The target was an RloB domain-containing protein from the Bacteroidota/Chlorobiota group, and the sequence used may be just one domain of it. The site spanned helices and neighbouring loops, with a lysine-rich patch on one side and a mix of amide side chains, exposed backbone and hydrophobic surface on the other.

Target sequence: MKPIFFVFCEGKTEEAYSNFLKQKYGIPIKIKTKIIGQEISGKIIANHKREIQKGNYSKDDKVFLMYDIDSAEILSRLQNIPEAIILASNPCVELWFLLHYRDQNAHITSSQCTRELKGVNPQYEKGALNRTLEAALNSGQTDAAERAKNKAEYSNPSSTVYKLIDELEKVKK

The binder was an antibody Fv, starting from these VH and VL sequences: VH: QVQLVQSGAEVRKPGASVKVSCKASGDTFRTKGYSWVRQAPGQGLEWMGGIVPVTGIANYAQAFQGRVTITANESTSTAYMELSSLRSEDTAIYYCARGENTVTLLIYWGAGTLVTVSS VL: DIQMTQSPSTLSASIGDRVTITCRASEGIDIFLAWYQQKPGKAPKLLIYKADTLQSGAPSRFSGSGSGTDFTLTISSLQPDDFATYYCQQGLELPATFGGGTKLEIK

Modelled complex:
């Protein structure tokens, strides 16, 4: 039986990306969005898992927290949640998308990330994955993961979103 | 191998402060959770608070809020706990403990630091 | 804060006995319960985490069970090395909270 991957996130962009990965890997990903980083908690997660699992708990099921960590307070809250895999992007998830196109090592703001991403993908809009972005997310996935792994965790810039891909690759085979 | 080496025993008078150190080695310091747990003579375990160094943000149990300060120095891989306005009831062994990515599971423990508060 | 009620507070048993210690949380903690063993003059030592997962190096005669609010630590055949104090601890929410402890003594 394949494990269930529970992905918690705040916005439509993270939801769209999670759905893209769900389609790509054919693995049961259950997405819970609209939970802001200031509110996410172990109890929210436990309640949502219970609703979905209905007593069919598996130790192989995984919890992922996909959030922007442009503040230490958000990261601290995520790190207080037991057994969760943190998929944090500093300053924002657009940094993770940008790493599919090119490396980024200098400090960068959220607005700069979006501008740089639009420079390489002019059709980009928050909350949606256009077809050319999806193509880049496919073709550039290995490069993006390598670039992200070479960053100091949680520093600006960085993303640990590659950890979701690492787990999907384990289960795919 | 992971090791947590705590500073030596301390004797203080009521009203003073004490600062206990916990030097970590054998693994990454920056992203691990460090907690402080105390145990009064003949009593159980009491979680005081914890920190993940990369955040610089400590969390405290309500009973210690306002009296305890937990900090971490990444350059020395050392966590600290400072307890102020000491009372005789604060006589206890103070343990540091480390988890993995959180402060909620205490995998590695220091040997403890005895703090004695007496007039 | 989530309160952990541990029972019994003291338990007398003989070598070879099957021993059960219980822990109850004041509200649901899913599986996020750990068990620690502490011998006199020593730091606590993690035995079990996630309610039923044995920590590396812990003897296989120790087992844990439960979810939600009710949890159990079992020692299948008590050995001389097992006379110690045992604590449960919830790790779902901060502050992390411990049970009051169970002192396991030679009968």
């Amino acid at each position: 039986m394949k494990p269930i991957f529970f992905v918690f996130c705040e916005g439509k962009t993270e939801e769209a990306y999670s759905n893209f990965l769900k389609q790509k890997y054919g693995i049961p990903i259950k997405i819970k969005t609209k939970i802001i980083g200031q509110e996410i908690s172990g109890k929210i997660i436990a309640n949502h898992k219970r609703e979905i699992q209905k007593g069919n708990y598996s130790k192989d099921d995984k919890v992922f927290l996909m959030y922007d960590i442009d503040s230490a307070e958000i990261l601290s809250r995520l790190q207080n949640i037991p057994e969760a895999i943190i998929l944090a992007s500093n300053p924002c998830v657009e940094l993770w998308f940008l790493l599919h196109y090119r490396d980024q090592n200098a400090h960068i703001t959220s607005s700069q990330c979006t501008r740089e991403l639009k420079g390489v993908n002019p059709q980009y809009e928050k909350g949606a994955l256009n077809r050319t972005l999806e193509a880049a997310l496919n073709s550039g996935q290995t490069d993006a993961a390598e670039r992200a792994k070479n960053k100091a965790e949680y520093s600006n810039p960085s993303s640990t979103v590659y950890k979701l891909i690492d787990e999907l690759e384990k289960v795919k085979k | 191998q992971v090791q947590l080496v705590q500073s030596g025993a301390e004797v203080r008078k009521p009203g003073a402060s004490v600062k206990v150190s916990c030097k970590a080695s054998g693994d990454t310091f920056r992203t691990k959770g460090y907690s402080w747990v105390r145990q009064a003579p003949g009593q159980g375990l009491e979680w005081m608070g914890g920190i993940v160094p990369v955040t610089g943000i400590a969390n405290y149990a309500q009973a210690f809020q306002g009296r305890v300060t937990i900090t971490a120095n990444e350059s020395t891989s050392t966590a600290y706990m400072e307890l102020s306005s000491l009372r005789s009831e604060d006589t206890a062994i103070y343990y540091c403990a480390r988890g993995e990515n959180t402060v909620t599971l205490l995998i590695y423990w220091g040997a403890g630091t005895l703090v004695t508060v007496s007039s | 804060d989530i309160q952990m009620t541990q029972s019994p507070s003291t338990l007398s048993a003989s070598i070879g006995d099957r021993v059960t210690i219980t822990c109850r949380a004041s509200e649901g903690i899913d599986i996020f319960l750990a068990w620690y063993q502490q011998k006199p003059g020593k730091a606590p030592k993690l035995l079990i985490y996630k309610a039923d997962t044995l920590q590396s190096g812990a003897p296989s005669r120790f087992s844990g069970s439960g979810s939600g609010t009710d949890f159990t630590l079992t020692i299948s055949s008590l050995q001389p090395d097992d006379f110690a104090t045992y604590y449960c601890q919830q790790g779902l929410e901060l502050p992390a909270t411990f049970g009051g402890g169970t002192k396991l003594e030679i009968k």

All structures and binding effects described here were inferred by computation, not observed in experiments. In each round, a script made substitutions in the reference, meaning the best design so far. Binder residues are labelled VH or VL, and all others belong to the target. Numbering runs sequentially along each chain and follows no antibody scheme.

## Round 1: VL 52

Changing D to L at VL position 52, in CDR-L2, was computed to be unfavorable. The aspartate had formed a salt bridge with target K59, whereas leucine found no lasting partner. The nearby salt bridge from VL K50 to target E83 also disappeared. New hydrogen bonds elsewhere, to Y57 and the backbone of A84, apparently did not make up for the lost charge pairs, and the starting design remained the reference.

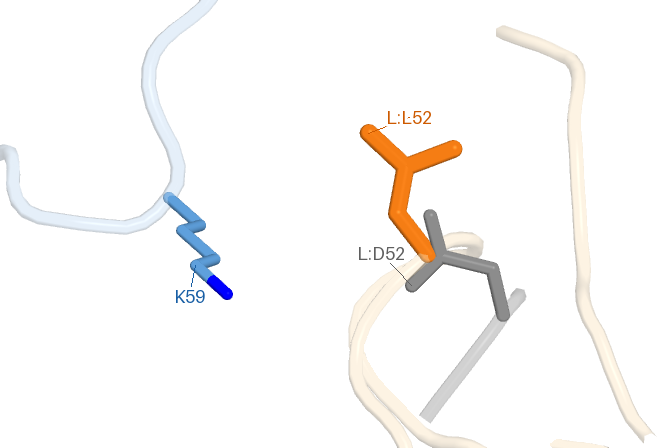
D to L at VL position 52 beside target K59, with the old side chain gray, the new one orange and the target blue. Each close-up shows one of several predicted models, with close polar atoms joined by dashes; only those that persist from model to model count as bonds in the text.

## Round 2: VH 31

With T to S at VH position 31, in CDR-H1, predicted binding was greatly reduced. Threonine had rested against target Y154, while serine only grazed Q79, E153 and Y154. Serine keeps the hydroxyl but lacks threonine's methyl group, which suggests that this small piece of nonpolar surface mattered against the tyrosine. Threonine stayed.

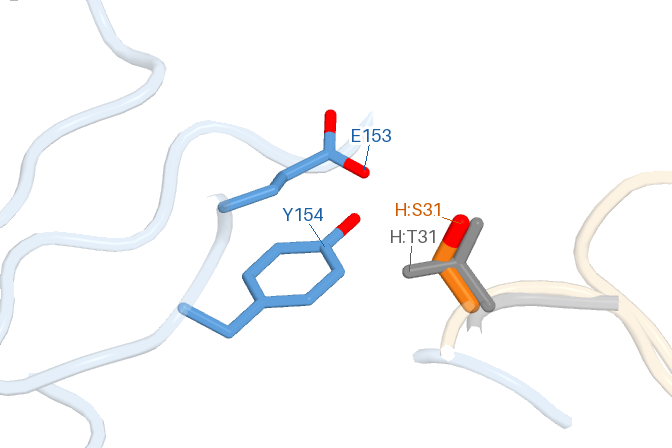
T to S at VH position 31, with target E153 and Y154.

## Round 3: VH 52 and VL 52

The pairing of V to F at VH position 52, in CDR-H2, with D to Y at VL position 52 was predicted to be neutral. Phenylalanine lay against target Q79 as valine had, and tyrosine replaced the salt bridge to K59 with packing. VH V54 gained contact with L75 and Y154, while VH T102 left Q79. An aromatic ring can lie along a lysine's hydrocarbon stem, which may have compensated for the missing charge, although the substitutions could also have offset each other. Neither was kept.

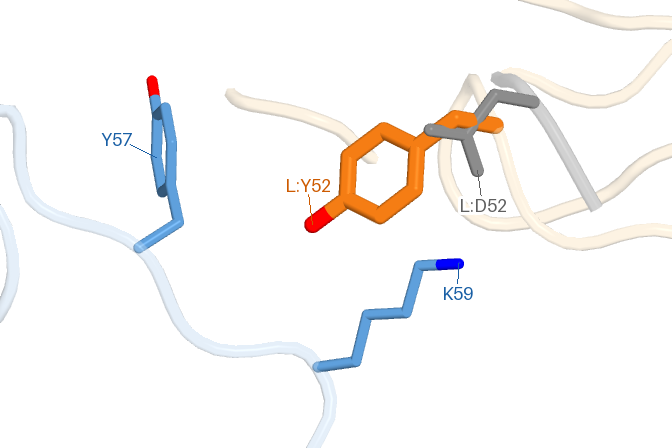
D to Y at VL position 52, with target Y57 and K59.

## Round 4: VL 53 and VL 94

Combining T to W at VL position 53, in CDR-L2, with L to Y at VL position 94, in CDR-L3, gave a far poorer predicted binder. The threonine had only brushed target K59, and the leucine had packed against N80. The variant could not be placed reliably on the target, so no contacts explain the result or single out either larger ring. Both substitutions were dropped.

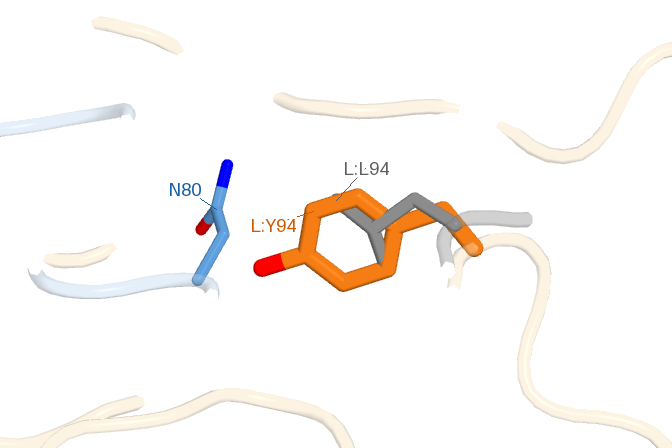
L to Y at VL position 94, with target N80.

## Round 5: VL 31

The substitution of I to W at VL position 31, in CDR-L1, was predicted to be beneficial. Isoleucine had reached only target Y57, but tryptophan extended along the loop over Y57, S58 and K59. Its broad indole ring probably covered this surface more fully.

The neighbours adjusted too. VL D30 left A46 and gained a salt bridge to R50 and a hydrogen bond to Y57. A backbone hydrogen bond linked VL K50 with K59, while VL E93 lost its salt bridge to K43. This design became the reference.

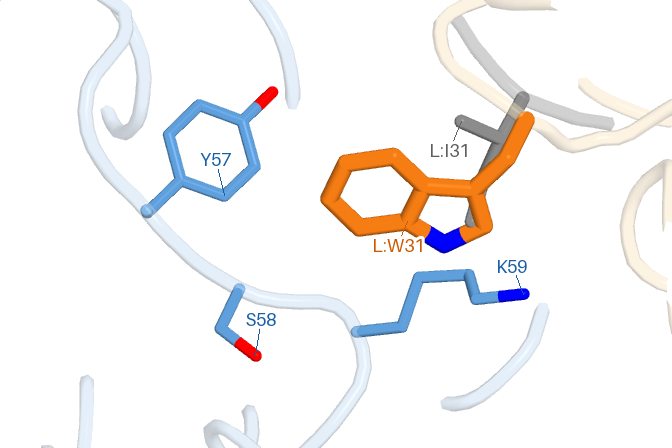
I to W at VL position 31, with target Y57, S58 and K59.

## Round 6: VH 57 and VL 52

Together, I to T at VH position 57, in CDR-H2, and D to F at VL position 52 were computed to be strongly unfavorable. The isoleucine had covered target A72, E73 and S76 on a helix, and the aspartate had paired with K59. No dependable bound arrangement emerged for the variant. Weakening a hydrophobic contact while removing a charge pair is a plausible cause, but the effects could not be separated. The reference stood.

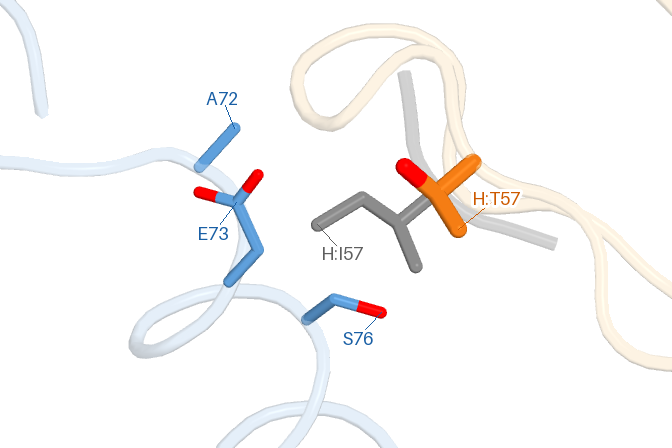
I to T at VH position 57, with target A72, E73 and S76.

## Round 7: VH 101

After a change of N to K at VH position 101, in CDR-H3, predicted binding was improved. Asparagine had hydrogen bonded to the backbone of target A84. Lysine instead bonded to the backbone of Q79 and I81 and packed against Q79 and I86.

Lysine needs no acidic partner to be useful: its amino group can donate hydrogen bonds to backbone carbonyls while its long stem supplies packing. That combination likely explained the gain, which came even though VL W31 lost touch with S58. The lysine was carried forward alongside the tryptophan.

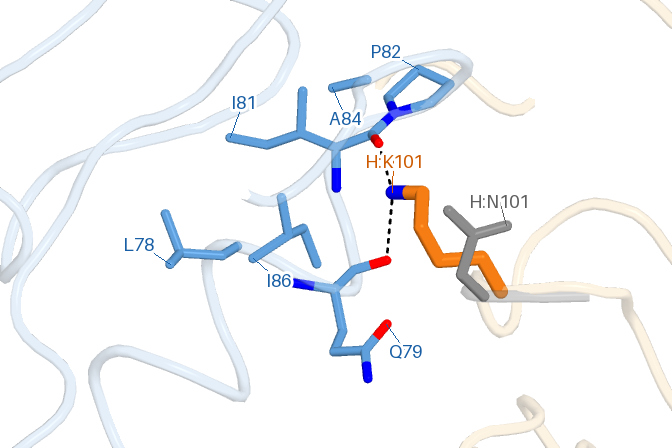
N to K at VH position 101, with target residues including Q79, I81, A84 and I86.

## Round 8: VL 31 and VL 93

Changing W to H at VL position 31 along with E to F at VL position 93, in CDR-L3, was predicted to be highly deleterious. Tryptophan had covered target Y57 and K59, whereas histidine packed and hydrogen bonded with Y57 and E83. Glutamate had lain against K43 and bonded to its backbone, but phenylalanine hardly reached it.

The salt bridge from VL E27 to K43 also went, as did the backbone hydrogen bond between VL K50 and K59. A looser hold on these target lysines may have outweighed new contacts at L78 and P82, though neither substitution could be blamed alone. Both were discarded.

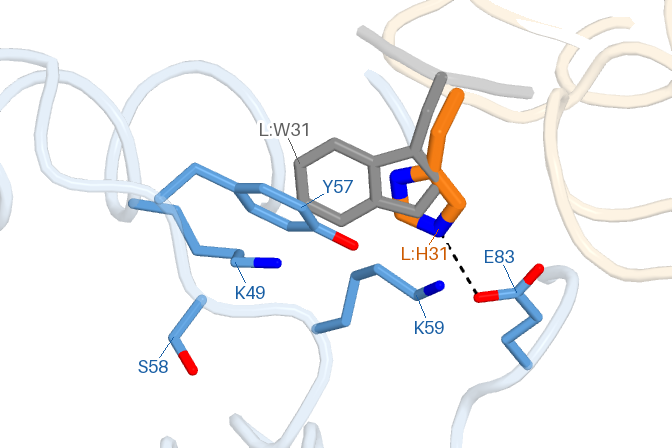
W to H at VL position 31, with target K49, Y57, S58, K59 and E83.

## Round 9: VH 52 and VL 30

The design with V to Q at VH position 52 and D to E at VL position 30, in CDR-L1, was a better predicted binder. Glutamine preserved valine's packing against target Q79 and added a hydrogen bond to N80, which a hydrocarbon side chain cannot offer. Glutamate, one methylene longer than aspartate, kept the hydrogen bond to Y57, moved the salt bridge from R50 to K49 and settled against A46 and Y57.

Elsewhere, VH V103 gained a backbone hydrogen bond with N80, VH V54 met L75 and VL W31 regained S58, while VL K50 lost its bond with K59. Either substitution or both could have driven the improvement, and both entered the reference.

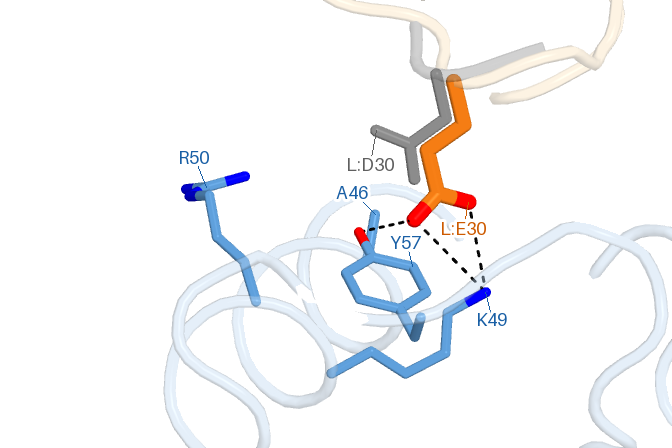
D to E at VL position 30, with target A46, K49, R50 and Y57.

## Round 10: VL 31

Going from W to Y at VL position 31 was computed to be very unfavorable. Tyrosine still contacted target Y57 and K59 but missed S58. Next door, VL E30 lost its packing against A46 and its hydrogen bond to Y57, although VL K50 recovered its backbone bond with K59. These modest shifts only partly explain so large a drop. The larger indole may both have filled the space better and supported its neighbour, and it was retained.

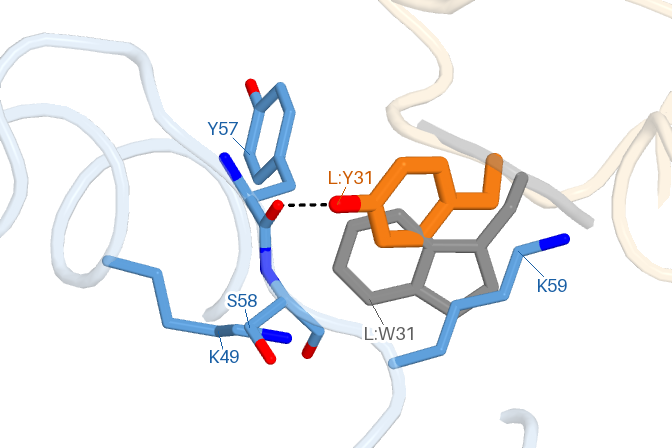
W to Y at VL position 31, with target K49, Y57, S58 and K59.

## Round 11: VH 101 and VL 92

With K to P at VH position 101 and L to D at VL position 92, in CDR-L3, predicted binding was reduced. Proline still touched target Q79 but, having no donor group, lost lysine's hydrogen bonds to the Q79 and I81 backbone. It also fell short of I86. Aspartate exchanged leucine's contact with G42 for a salt bridge to K43.

VL G28 gained a backbone hydrogen bond with K43, but VH V103 lost its bond with N80, and VL E30 lost its packing. The missing lysine is a reasonable suspect, though it was not removed alone here. The reference was unchanged.

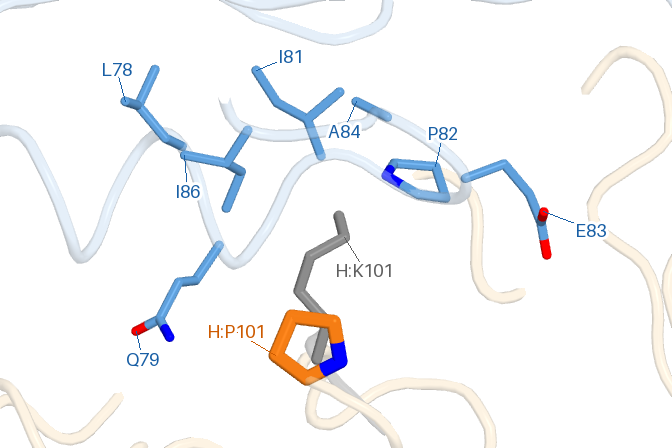
K to P at VH position 101, with target residues including Q79, I81 and I86.

## Round 12: VL 94

The substitution of L to I at VL position 94 was predicted to be neutral. Both isomers sat against target N80, suggesting that this contact was insensitive to where the side chain branched. Leucine stayed in place.

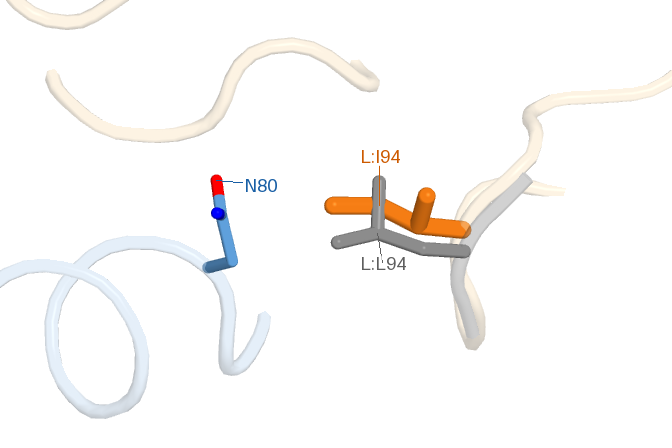
L to I at VL position 94, with target N80.

## Round 13: VL 92

Changing L to M at VL position 92 left predicted binding essentially unchanged. Leucine had touched target G42, and the more flexible methionine lay against K43 instead. VL E93 lost its hydrogen bond to the K43 backbone, and VL E30 its packing against Y57. The rearrangement seemed to be an even trade and was not adopted.

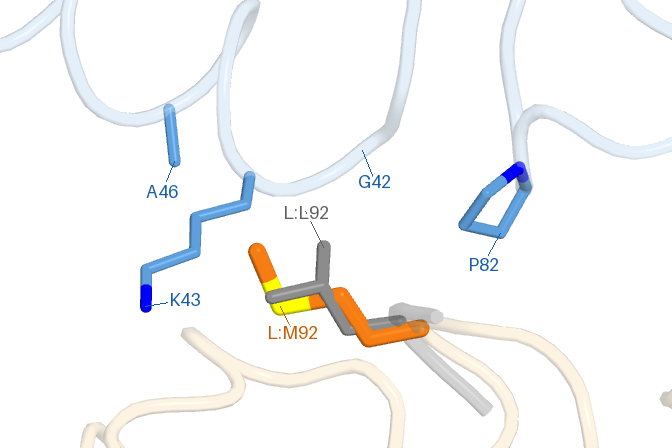
L to M at VL position 92, with target G42, K43, A46 and P82.

## Round 14: VL 32

A change of F to Y at VL position 32, in CDR-L1, was computed to be neither favorable nor unfavorable. Either ring packed against target P82 and E83, and the added hydroxyl found no hydrogen bond on the target. The shared ring presumably did the work, and the reference kept phenylalanine.

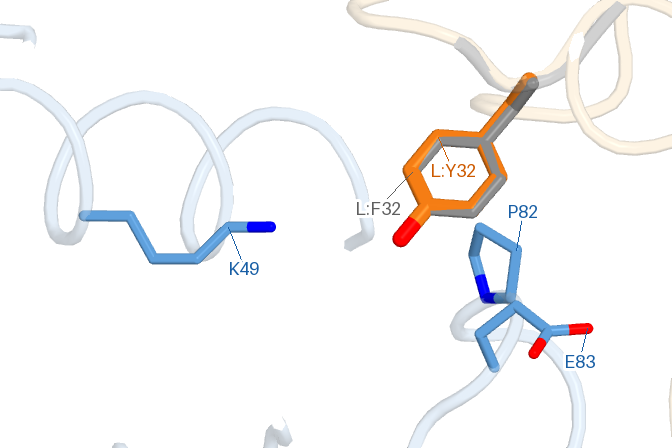
F to Y at VL position 32, with target K49, P82 and E83.

## Round 15: VL 30

The substitution of E to M at VL position 30 was predicted to be deleterious. Methionine preserved the packing against target A46 and Y57 but gave up the salt bridge to K49 and the hydrogen bond to Y57. Among other shifts, VL K50 lost its salt bridge to E83 and VH V103 its bond with N80, while VL E93 traded its hydrogen bond with K43 for a salt bridge. Because methionine has a similar reach, the result suggests that glutamate's carboxylate mattered beyond its packing. Glutamate was kept.

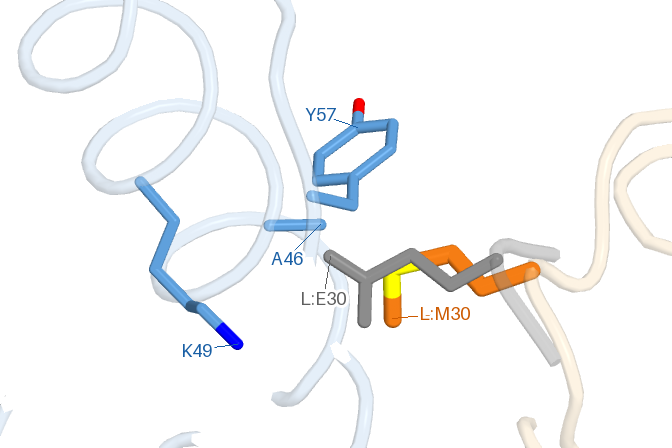
E to M at VL position 30, with target A46, K49 and Y57.

## Round 16: VL 92

The variant with L to F at VL position 92 was a comparable predicted binder. Phenylalanine spread beyond target G42 onto K43 and A46, but VL E93 lost its hold on K43, and VL E30 no longer packed against Y57. The ring seemed to gain surface at its neighbours' expense, and it was not carried forward.

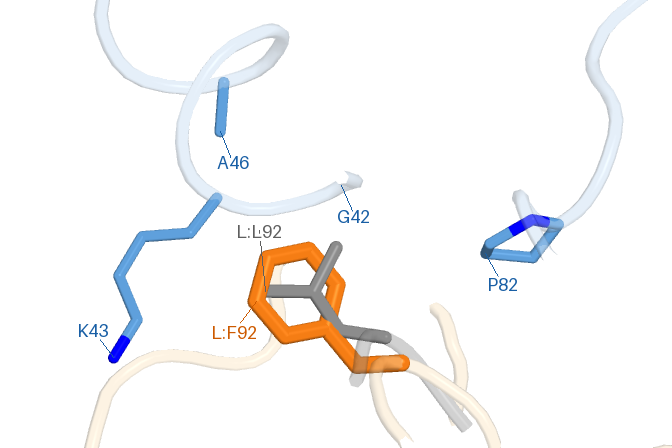
L to F at VL position 92, with target G42, K43, A46 and P82.

## Round 17: VL 91

With G to A at VL position 91, in CDR-L3, predicted binding was about the same. Glycine and alanine each made only glancing contact with target P82, so the extra methyl appeared to be tolerated without adding useful packing. Glycine remained.

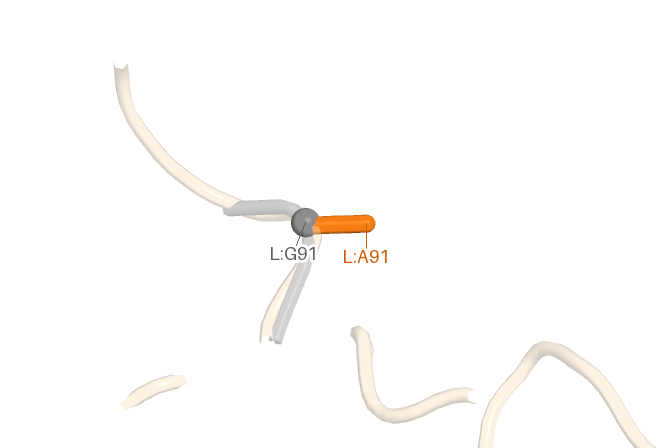
G to A at VL position 91, with no target residue near enough to be drawn.

## The final design

The best design was the reference established in round 9, a far better predicted binder than the start. It carried V to Q at VH position 52, N to K at VH position 101, D to E at VL position 30 and I to W at VL position 31, and its interface was modelled with confidence.

Final sequences: VH: QVQLVQSGAEVRKPGASVKVSCKASGDTFRTKGYSWVRQAPGQGLEWMGGIQPVTGIANYAQAFQGRVTITANESTSTAYMELSSLRSEDTAIYYCARGEKTVTLLIYWGAGTLVTVSS VL: DIQMTQSPSTLSASIGDRVTITCRASEGIEWFLAWYQQKPGKAPKLLIYKADTLQSGAPSRFSGSGSGTDFTLTISSLQPDDFATYYCQQGLELPATFGGGTKLEIK

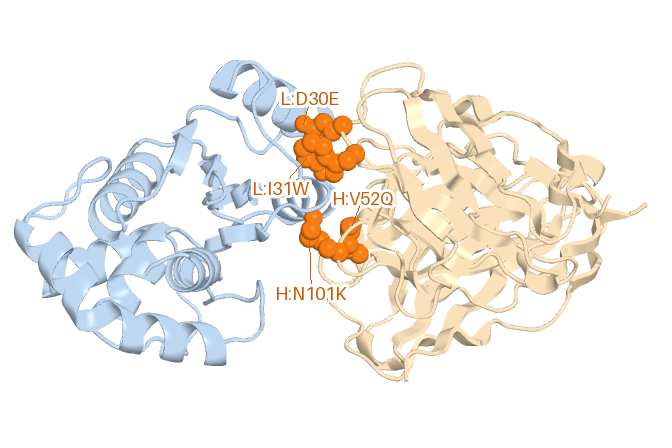
The final complex, with the target pale blue, the binder pale orange and the side chains that differ from the start as orange spheres.

## What this target wants from a binder

On the lysine-rich side, the predictions favored a broad aromatic ring among acidic residues. Tryptophan at VL 31 covered the target loop from Y57 to K59, and glutamate at VL 30 engaged K49 and Y57. VL E27 and VL D52 paired with K43 and K59, while VL K50 met the acidic E83.

Around target Q79 and N80, they favored long polar side chains that both pack and form hydrogen bonds. Lysine at VH 101 was the clearest case, while glutamine at VH 52 was supported only as part of a pair. Farther along, threonine at VH 31 appeared to need its methyl against Y154, and VH V54, VH T55 and VH I57 covered the helix from A72 to S76.

The predictions argued against smaller rings at VL 31, serine at VH 31, and swapping the acids at VL 30 or VL 52 for nonpolar chains such as methionine or leucine. Paired substitutions that added bulky rings at VL 53 and VL 94, or removed the isoleucine at VH 57 or the lysine at VH 101, also fared poorly, with individual blame uncertain. Conservative changes at VL 32, 91, 92 and 94 were tolerated but brought no predicted gain.